Editing a minibinder against a DUF3626 protein

The target was a DUF3626 domain-containing protein.

Target sequence: MSVTLQFHPDWPYAGGLVIESLARDGTYRSQFETGTSNGGLTAHPGGDRWWWESRLFGGRYDEAPAADRPVYGAWNRRRDPYGGAIRFGSAHLRLRAEVLERCTFCFPDSVLEPTDFGGQEMLPHLSAMADASGFDALDECVEAHVHGGVVIERDVEAVVLDPCFRNTSVEAAAADLGCAVEWHPGFRVATDGLDPSYRGQEYVDLARSLGDVLTPDVLGDAARSGDHDPQSVKRVWHYLARFGRSTAAA

Starting binder: MAKSIEERVEEIRRRYREMVRREESEEGFRAFFRELRSLAREDPGFYSLLRDLYDDYDPRFYF

Predicted complex (target, then binder):
Amino acid sequence: MSVTLQFHPDWPYAGGLVIESLARDGTYRSQFETGTSNGGLTAHPGGDRWWWESRLFGGRYDEAPAADRPVYGAWNRRRDPYGGAIRFGSAHLRLRAEVLERCTFCFPDSVLEPTDFGGQEMLPHLSAMADASGFDALDECVEAHVHGGVVIERDVEAVVLDPCFRNTSVEAAAADLGCAVEWHPGFRVATDGLDPSYRGQEYVDLARSLGDVLTPDVLGDAARSGDHDPQSVKRVWHYLARFGRSTAAA
Amino acid sequence: MAKSIEERVEEIRRRYREMVRREESEEGFRAFFRELRSLAREDPGFYSLLRDLYDDYDPRFYF
């Protein structure tokens, strides 16, 4: 079992694709470092993410540079081939086992301001809480905090991609990361069966407008087009993530 | 009779959408989310709503 860091490899970032920035930088950056420390609503002094980190980490980062702040991921307690927090991306980095020594964990995630928090000794307890939670499958992850940064060549065992990215620029960028490249079974869902009660009719309608079948590259194309509100594309991703995993018995 | 969880969820979604439309203050949103957190702690059926609305309010990409 390992910590996984989720991402959308072909969504737009810094004038290119997210995975291209990962390959160029050689690091997986914190929310504060990616411009969200002063560019998002909450990852700045006085914002919710800042206060959650101040509370969780005992003020350790209150005066720290953005680059020193923790990277967020999930404990992949079920050994899910898709990663431990699929809500947040179709692809993931699987971290090497020795990284666990510099991780902290909580459940539920920081948005609910949890009190059950600690190092890897807490993982059996937090995993049991997640299993008993009754939360939606996208919301039941055990949150991980990686302290001391994530350097891909040092800390990452593998990048795990959707097969829809074979023979694309995404695969080419993945080959430059300096870790193993692996493939999960793929996300795929037909758009004609989506239940509007899950996220709303407008997102079912958007999904249908993108095609008869969703795959992560279809969503990446939508995200890069500029034709759609990014939140709407994210909601269509929730449909694909929730209902599009291969279970061999879906 | 008490409203169903689905009716309560939809009322909370309507309140949130109205707050967005009228460009509610940061303090107003903070109060709204404080109330919703309290609700989600007592009834896990509201946790998915909290997660969904907070993702809308503060759209983070795990790049």
């Amino acid at each position: 079992m390992s910590v996984t860091l989720q991402f959308h490899p072909d969504w737009p970032y810094a004038g290119g694709l997210v995975i291209e920035s990962l390959a160029r930088d050689g690091t997986y950056r914190s929310q504060f470092e990616t411009g969200t420390s002063n560019g998002g609503l909450t990852a700045h002094p006085g914002g919710d993410r800042w206060w959650w980190e101040s509370r969780l980490f005992g003020g350790r980062y209150d005066e720290a540079p953005a680059a020193d702040r923790p990277v967020y991921g999930a404990w992949n307690r079920r050994r899910d081939p898709y990663g431990g927090a699929i809500r947040f991306g179709s692809a993931h980095l699987r971290l090497r086992a020795e990284v666990l020594e510099r991780c902290t964990f909580c459940f539920p995630d920081s948005v609910l301001e949890p009190t059950d928090f600690g190092g890897q000794e807490m993982l059996p307890h937090l995993s049991a809480m997640a299993d008993a939670s009754g939360f939606d499958a996208l919301d039941e992850c055990v949150e991980a905090h990686v302290h001391g940064g994530v350097v891909i060549e040092r800390d990452v065992e593998a990048v795990v991609l959707d097969p829809c990215f074979r023979n694309t620029s995404v695969e080419a960028a993945a080959a430059d990361l300096g870790c193993a490249v692996e493939w999960h079974p793929g996300f795929r869902v037909a758009t004609d069966g989506l239940d509007p009660s899950y996220r709303g009719q407008e997102y079912v309608d958007l999904a249908r407008s993108l095609g008869d079948v969703l795959t992560p590259d279809v969503l990446g194309d939508a995200a890069r087009s500029g034709d759609h509100d990014p939140q709407s594309v994210k909601r269509v991703w929730h449909y694909l993530a929730r209902f599009g995993r291969s279970t061999a018995a879906a | 009779m008490a409203k169903s969880i689905e009716e309560r969820v939809e009322e909370i979604r309507r309140r949130y959408r109205e707050m967005v439309r009228r460009e509610e203050s940061e303090e107003g949103f903070r109060a709204f989310f404080r109330e919703l957190r309290s609700l989600a702690r007592e009834d896990p059926g509201f946790y998915s709503l909290l997660r969904d609305l907070y993702d809308d309010y503060d759209p983070r990409f795990y790049f």

All structures and effects on binding described here are a prediction model's presumably reasonable guesses, and none was measured.

Trial 1 made the edit P59S in the starting binder, the first template. This proline, in the binder's tail loop, rested against target Q231. Predicted affinity stayed about the same. Serine only grazed target L41 and Q231, and the binder shifted, gaining some contacts and losing others, which may have cancelled out.

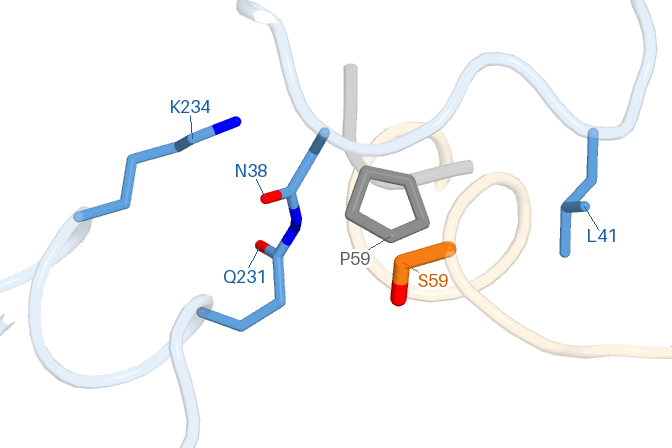
P59S with target N38, L41, Q231 and K234, showing the old side chain in gray, the new one in orange and target residues in blue. Here and below, any dashes link polar atoms that lie close in one sampled model; a bond that most other predictions lack is treated as absent in the text.

Trial 2, D52E, lengthened an acid in helix 3 that formed salt bridges with target R199 and R235. The edit was predicted to be tolerated. Glutamate lost the bridges but kept a backbone hydrogen bond to R235, suggesting that these charge pairs added little in this template.

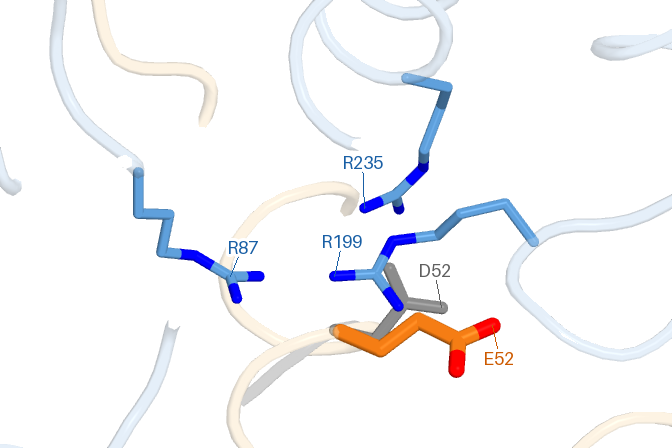
D52E beside target R87, R199 and R235.

In trial 3, R30K replaced a helix 2 arginine that brushed target G46 and D48. The design ranked level with the template. Lysine hydrogen-bonded to the backbone of G46, but one flexible, positive side chain probably served much like another.

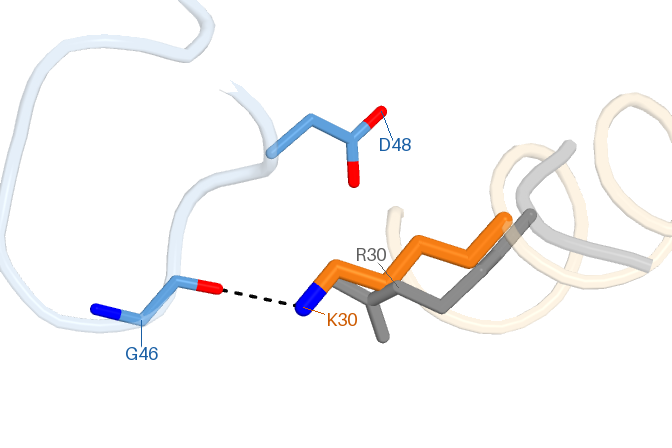
R30K with target G46 and D48.

Trial 4 tried D55P in helix 3, where aspartate formed a salt bridge with target R87 and its backbone hydrogen-bonded to target Q231 and K234. Predicted binding hardly changed. Proline gave up those bonds and lay against target L41 in a shifted pose. Proline often disrupts helices, but may have been easier to accommodate near this helix's end.

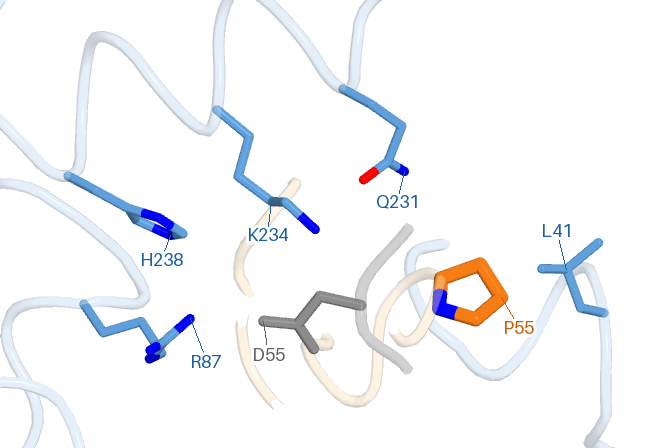
D55P among target L41, R87, Q231, K234 and H238.

Trial 5 paired D55E, at the same R87-facing position, with R60S, which removed a tail arginine lying near the like-charged target R49. The modelled interface neither improved nor deteriorated. E55 formed salt bridges with target R87 and K234, and the backbone of S60 hydrogen-bonded to target Q31. The tidier charge pairing may have been offset by the loss of D55's backbone bonds.

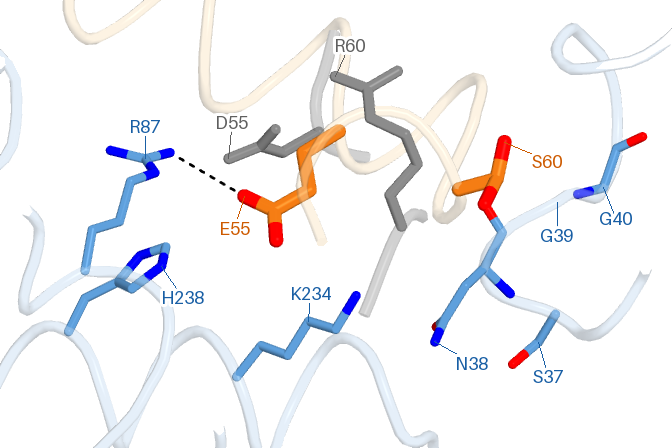
D55E and R60S with target residues including S37, N38, R87 and K234.

In trial 6, F61Y added a hydroxyl to a tail ring that leaned on target W11. The ranking was essentially unchanged. Tyrosine made only glancing contact with target Q6, Y28, T36 and F88, so the W11 contact was probably not a firm anchor.

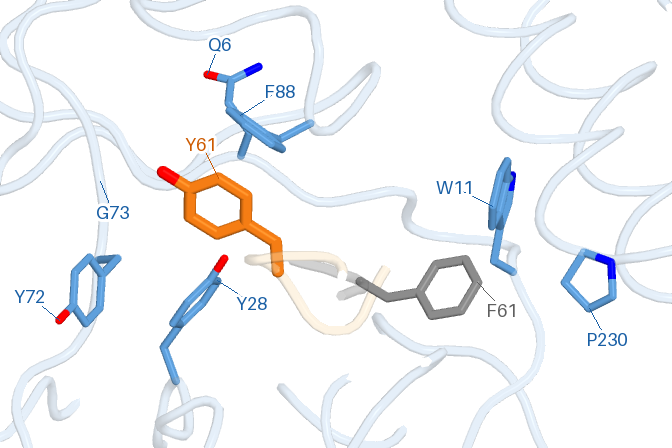
F61Y with target residues including Q6, W11, Y28 and F88.

Trial 7, Y57W, enlarged a ring at the end of helix 3 that scarcely reached target L41. Predicted affinity held steady. Tryptophan settled against target T42 while binder Y54 lost its packing against target D48, perhaps an even trade.

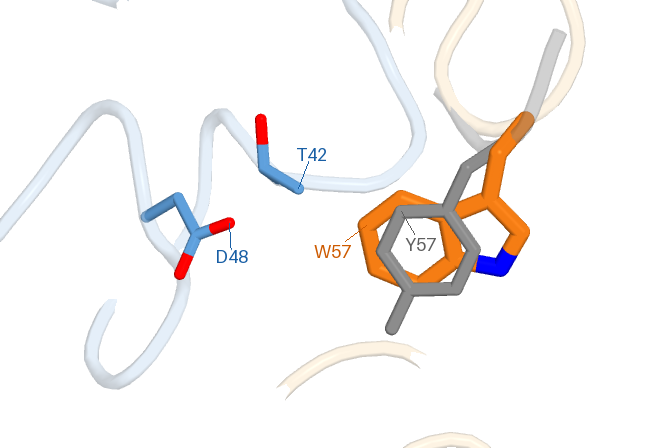
Y57W beside target T42 and D48.

Trial 8 made P44A early in helix 3, where proline sat against target F135. The edit was predicted to be neutral, leaving the starting design as the template. Alanine only skimmed F135, suggesting that the proline's small hydrophobic contact was dispensable.

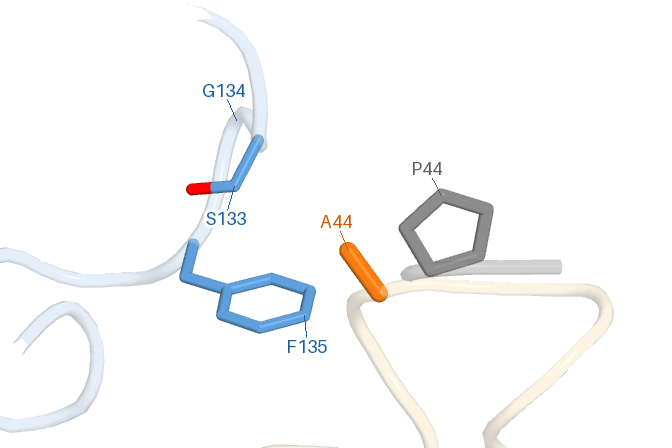
P44A next to target S133, G134 and F135.

Trial 9 combined Y47V and Y54W in helix 3. Y47 had hydrogen-bonded to target D109 and lain against L112, F135 and D139, while Y54 had hydrogen-bonded to target D48 and touched W52 and V111. The design ranked better and became the template, carrying both edits forward.

Valine kept Y47's packing partners, and tryptophan kept Y54's while adding target T42. The tyrosines' hydrogen bonds disappeared, but binder R51 gained a salt bridge with target D139, as did binder D52 with target R87. Redistributing bulk may have seated the helix better, though neither edit was tested alone.

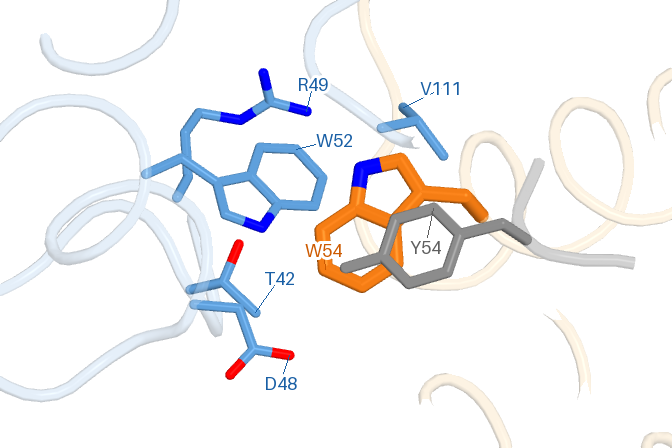
Y54W with target T42, D48, R49, W52 and V111.

Trial 10 brought together D56L in helix 3 and R60S. In the new template, D56 touched target Q231, and R60 lay against target Q31, close to R49. The pair was predicted to diminish binding. Leucine contacted target R235, serine barely reached target S37 and K234, and binder D52 lost its bridge to target R87. Removing an acid beside a basic patch is a plausible cause, especially as R60S had appeared in a neutral pair, but the edits were not separated.

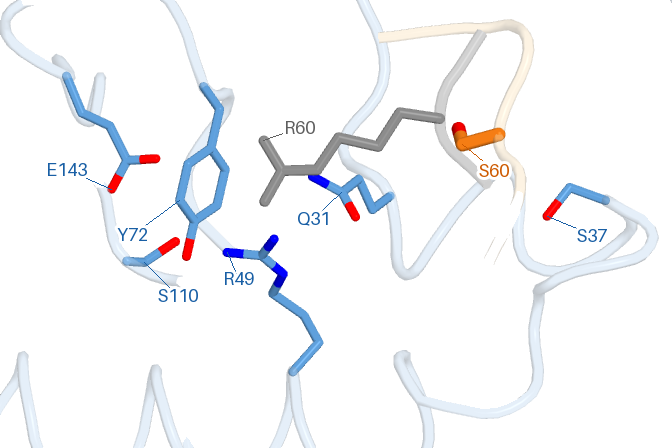
R60S with target Q31, S37, R49, Y72, S110 and E143.

In trial 11, L50S put a small polar residue in place of a helix 3 leucine that nestled against target V111 and L112. Predicted affinity increased, and L50S joined Y47V and Y54W in the template.

Serine itself made no lasting contact with the target. Instead the binder moved, bringing its R13 to target Y198 and R199 and its E26 to target H44, while giving up some bonds, including that between binder S48 and target D139. In this pose, binder Y57 and the tail lay extensively against the target. The leucine's bulk may have been holding the binder out of a better overall fit.

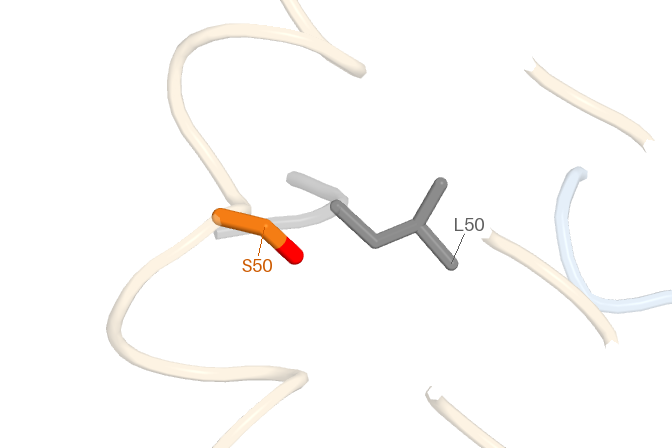
L50S, with the old binder laid onto the new pose and no target residue near enough to draw.

Trial 12 combined R37I in helix 2 with Y57Q. R37 had hydrogen-bonded to the backbone of target V111, lain along L112 and formed a salt bridge with E113. Y57 now sat among target L41, T42, D48 and W52, hydrogen-bonding to D48. The modelled interface deteriorated sharply. Isoleucine still touched L112 and E113 but could not make arginine's polar bonds, and glutamine only brushed target N38, L41 and T42. Either loss, or both, could explain the drop.

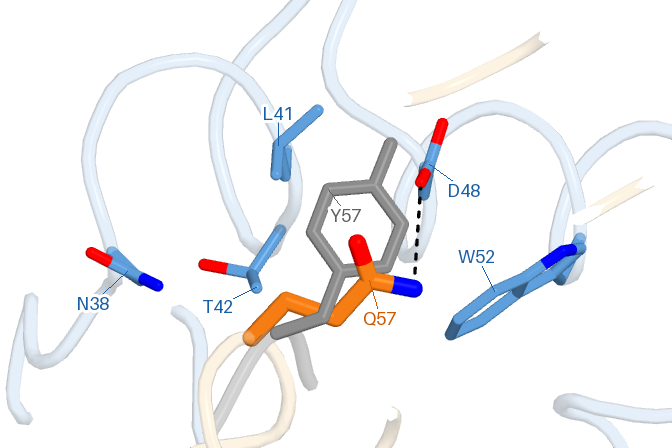
Y57Q among target N38, L41, T42, D48 and W52.

Trial 13 made F29W and F63L. F29, in helix 2, had no stable target contact, whereas F63 at the tail's tip lay against target Y13, V18, S21, L22 and T34. This design ranked far worse. W29 also found no steady partner, and L63 left that largely hydrophobic patch, its backbone hydrogen-bonding to target N38. The pose shifted, costing binder R13 and E26 contacts gained in trial 11. Losing the terminal ring may have unmoored the tail, although the bulkier W29 could also have disturbed the binder's fold.

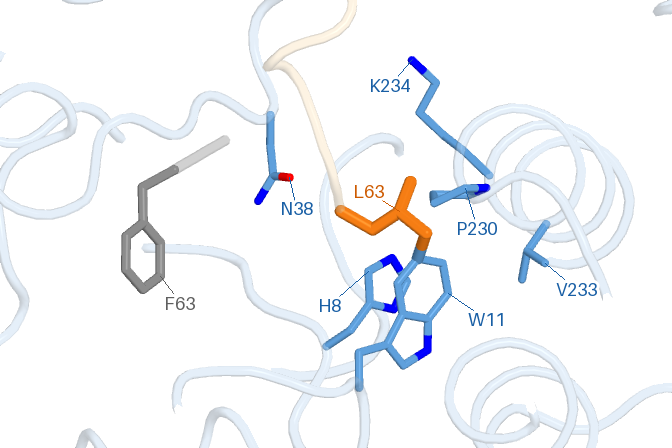
F63L with target residues including H8, W11 and N38, the old binder laid onto the new pose.

Trial 14 tested Y57T alone, replacing the tyrosine that contacted target L41, T42, D48 and W52. The edit was predicted to be severely damaging. Threonine merely grazed target N38, and as the binder shifted, its E26 and R37 lost hydrogen bonds to target H44 and V111, respectively. The tyrosine's ring and hydroxyl probably braced this pose. That fits trial 12, and also the tolerance of another large aromatic in trial 7, when the position was scarcely engaged.

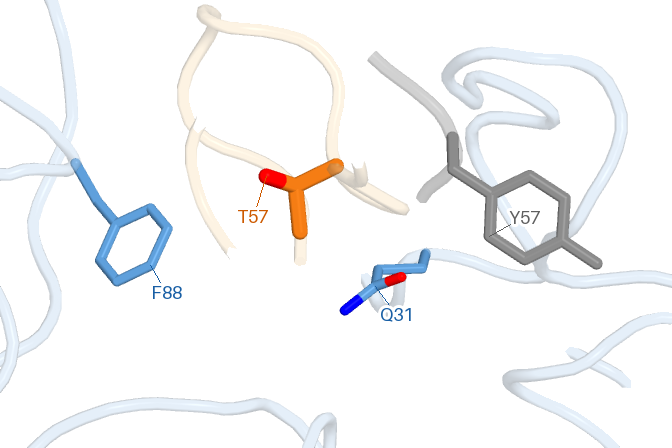
Y57T with target Q31 and F88, the old binder laid onto the new pose.

Trial 15 paired R51M in helix 3 with R60S. R51 formed salt bridges with target D109 and D139, and R60 with target D109 and E143, but both lay near the positive target R87, and R60 also near R49. Predicted binding was about the same, and the template was kept. Methionine preserved the packing against R87 and D139, while serine hydrogen-bonded to target Q31 and R49. Relief from repulsion may have balanced the lost bridges.

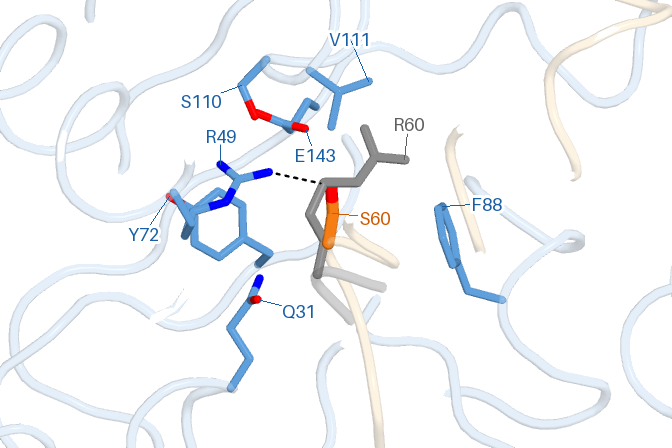
R60S with target residues including Q31, R49, Y72 and E143.

The best design came from trial 11, carried Y47V, L50S and Y54W, and ranked far better than the start, with a confidently predicted interface.

Final binder: MAKSIEERVEEIRRRYREMVRREESEEGFRAFFRELRSLAREDPGFVSLSRDLWDDYDPRFYF

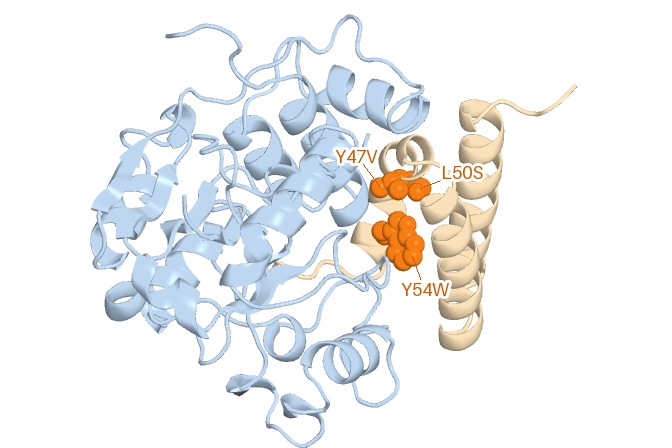
The final complex, with the target pale blue, the binder pale orange and the side chains that differ from the start as orange spheres.

Against this target, the predictions favored a binder with carefully placed bulk along helix 3. Compact V47 by target L112 and F135 and large W54 by target V111 were advantageous as a pair, and a small serine at binder position 50 beat a leucine that made more direct contact. The resulting pose most clearly favored an aromatic, tyrosine, at position 57, against target L41, T42, D48 and W52. Paired edits suggested, less firmly, keeping binder F63 on the patch around target Y13 and L22, binder R37 by target V111 and E113, and an acid at position 56 near target K234 and R235.

The predictions argued against smaller polar residues at binder position 57, and for caution in shrinking the terminal ring or making positions 37 and 56 hydrophobic. Salt bridges alone were a poor guide to what mattered: binder R51 and R60, which sat among mixed charges, could be replaced together at little predicted cost.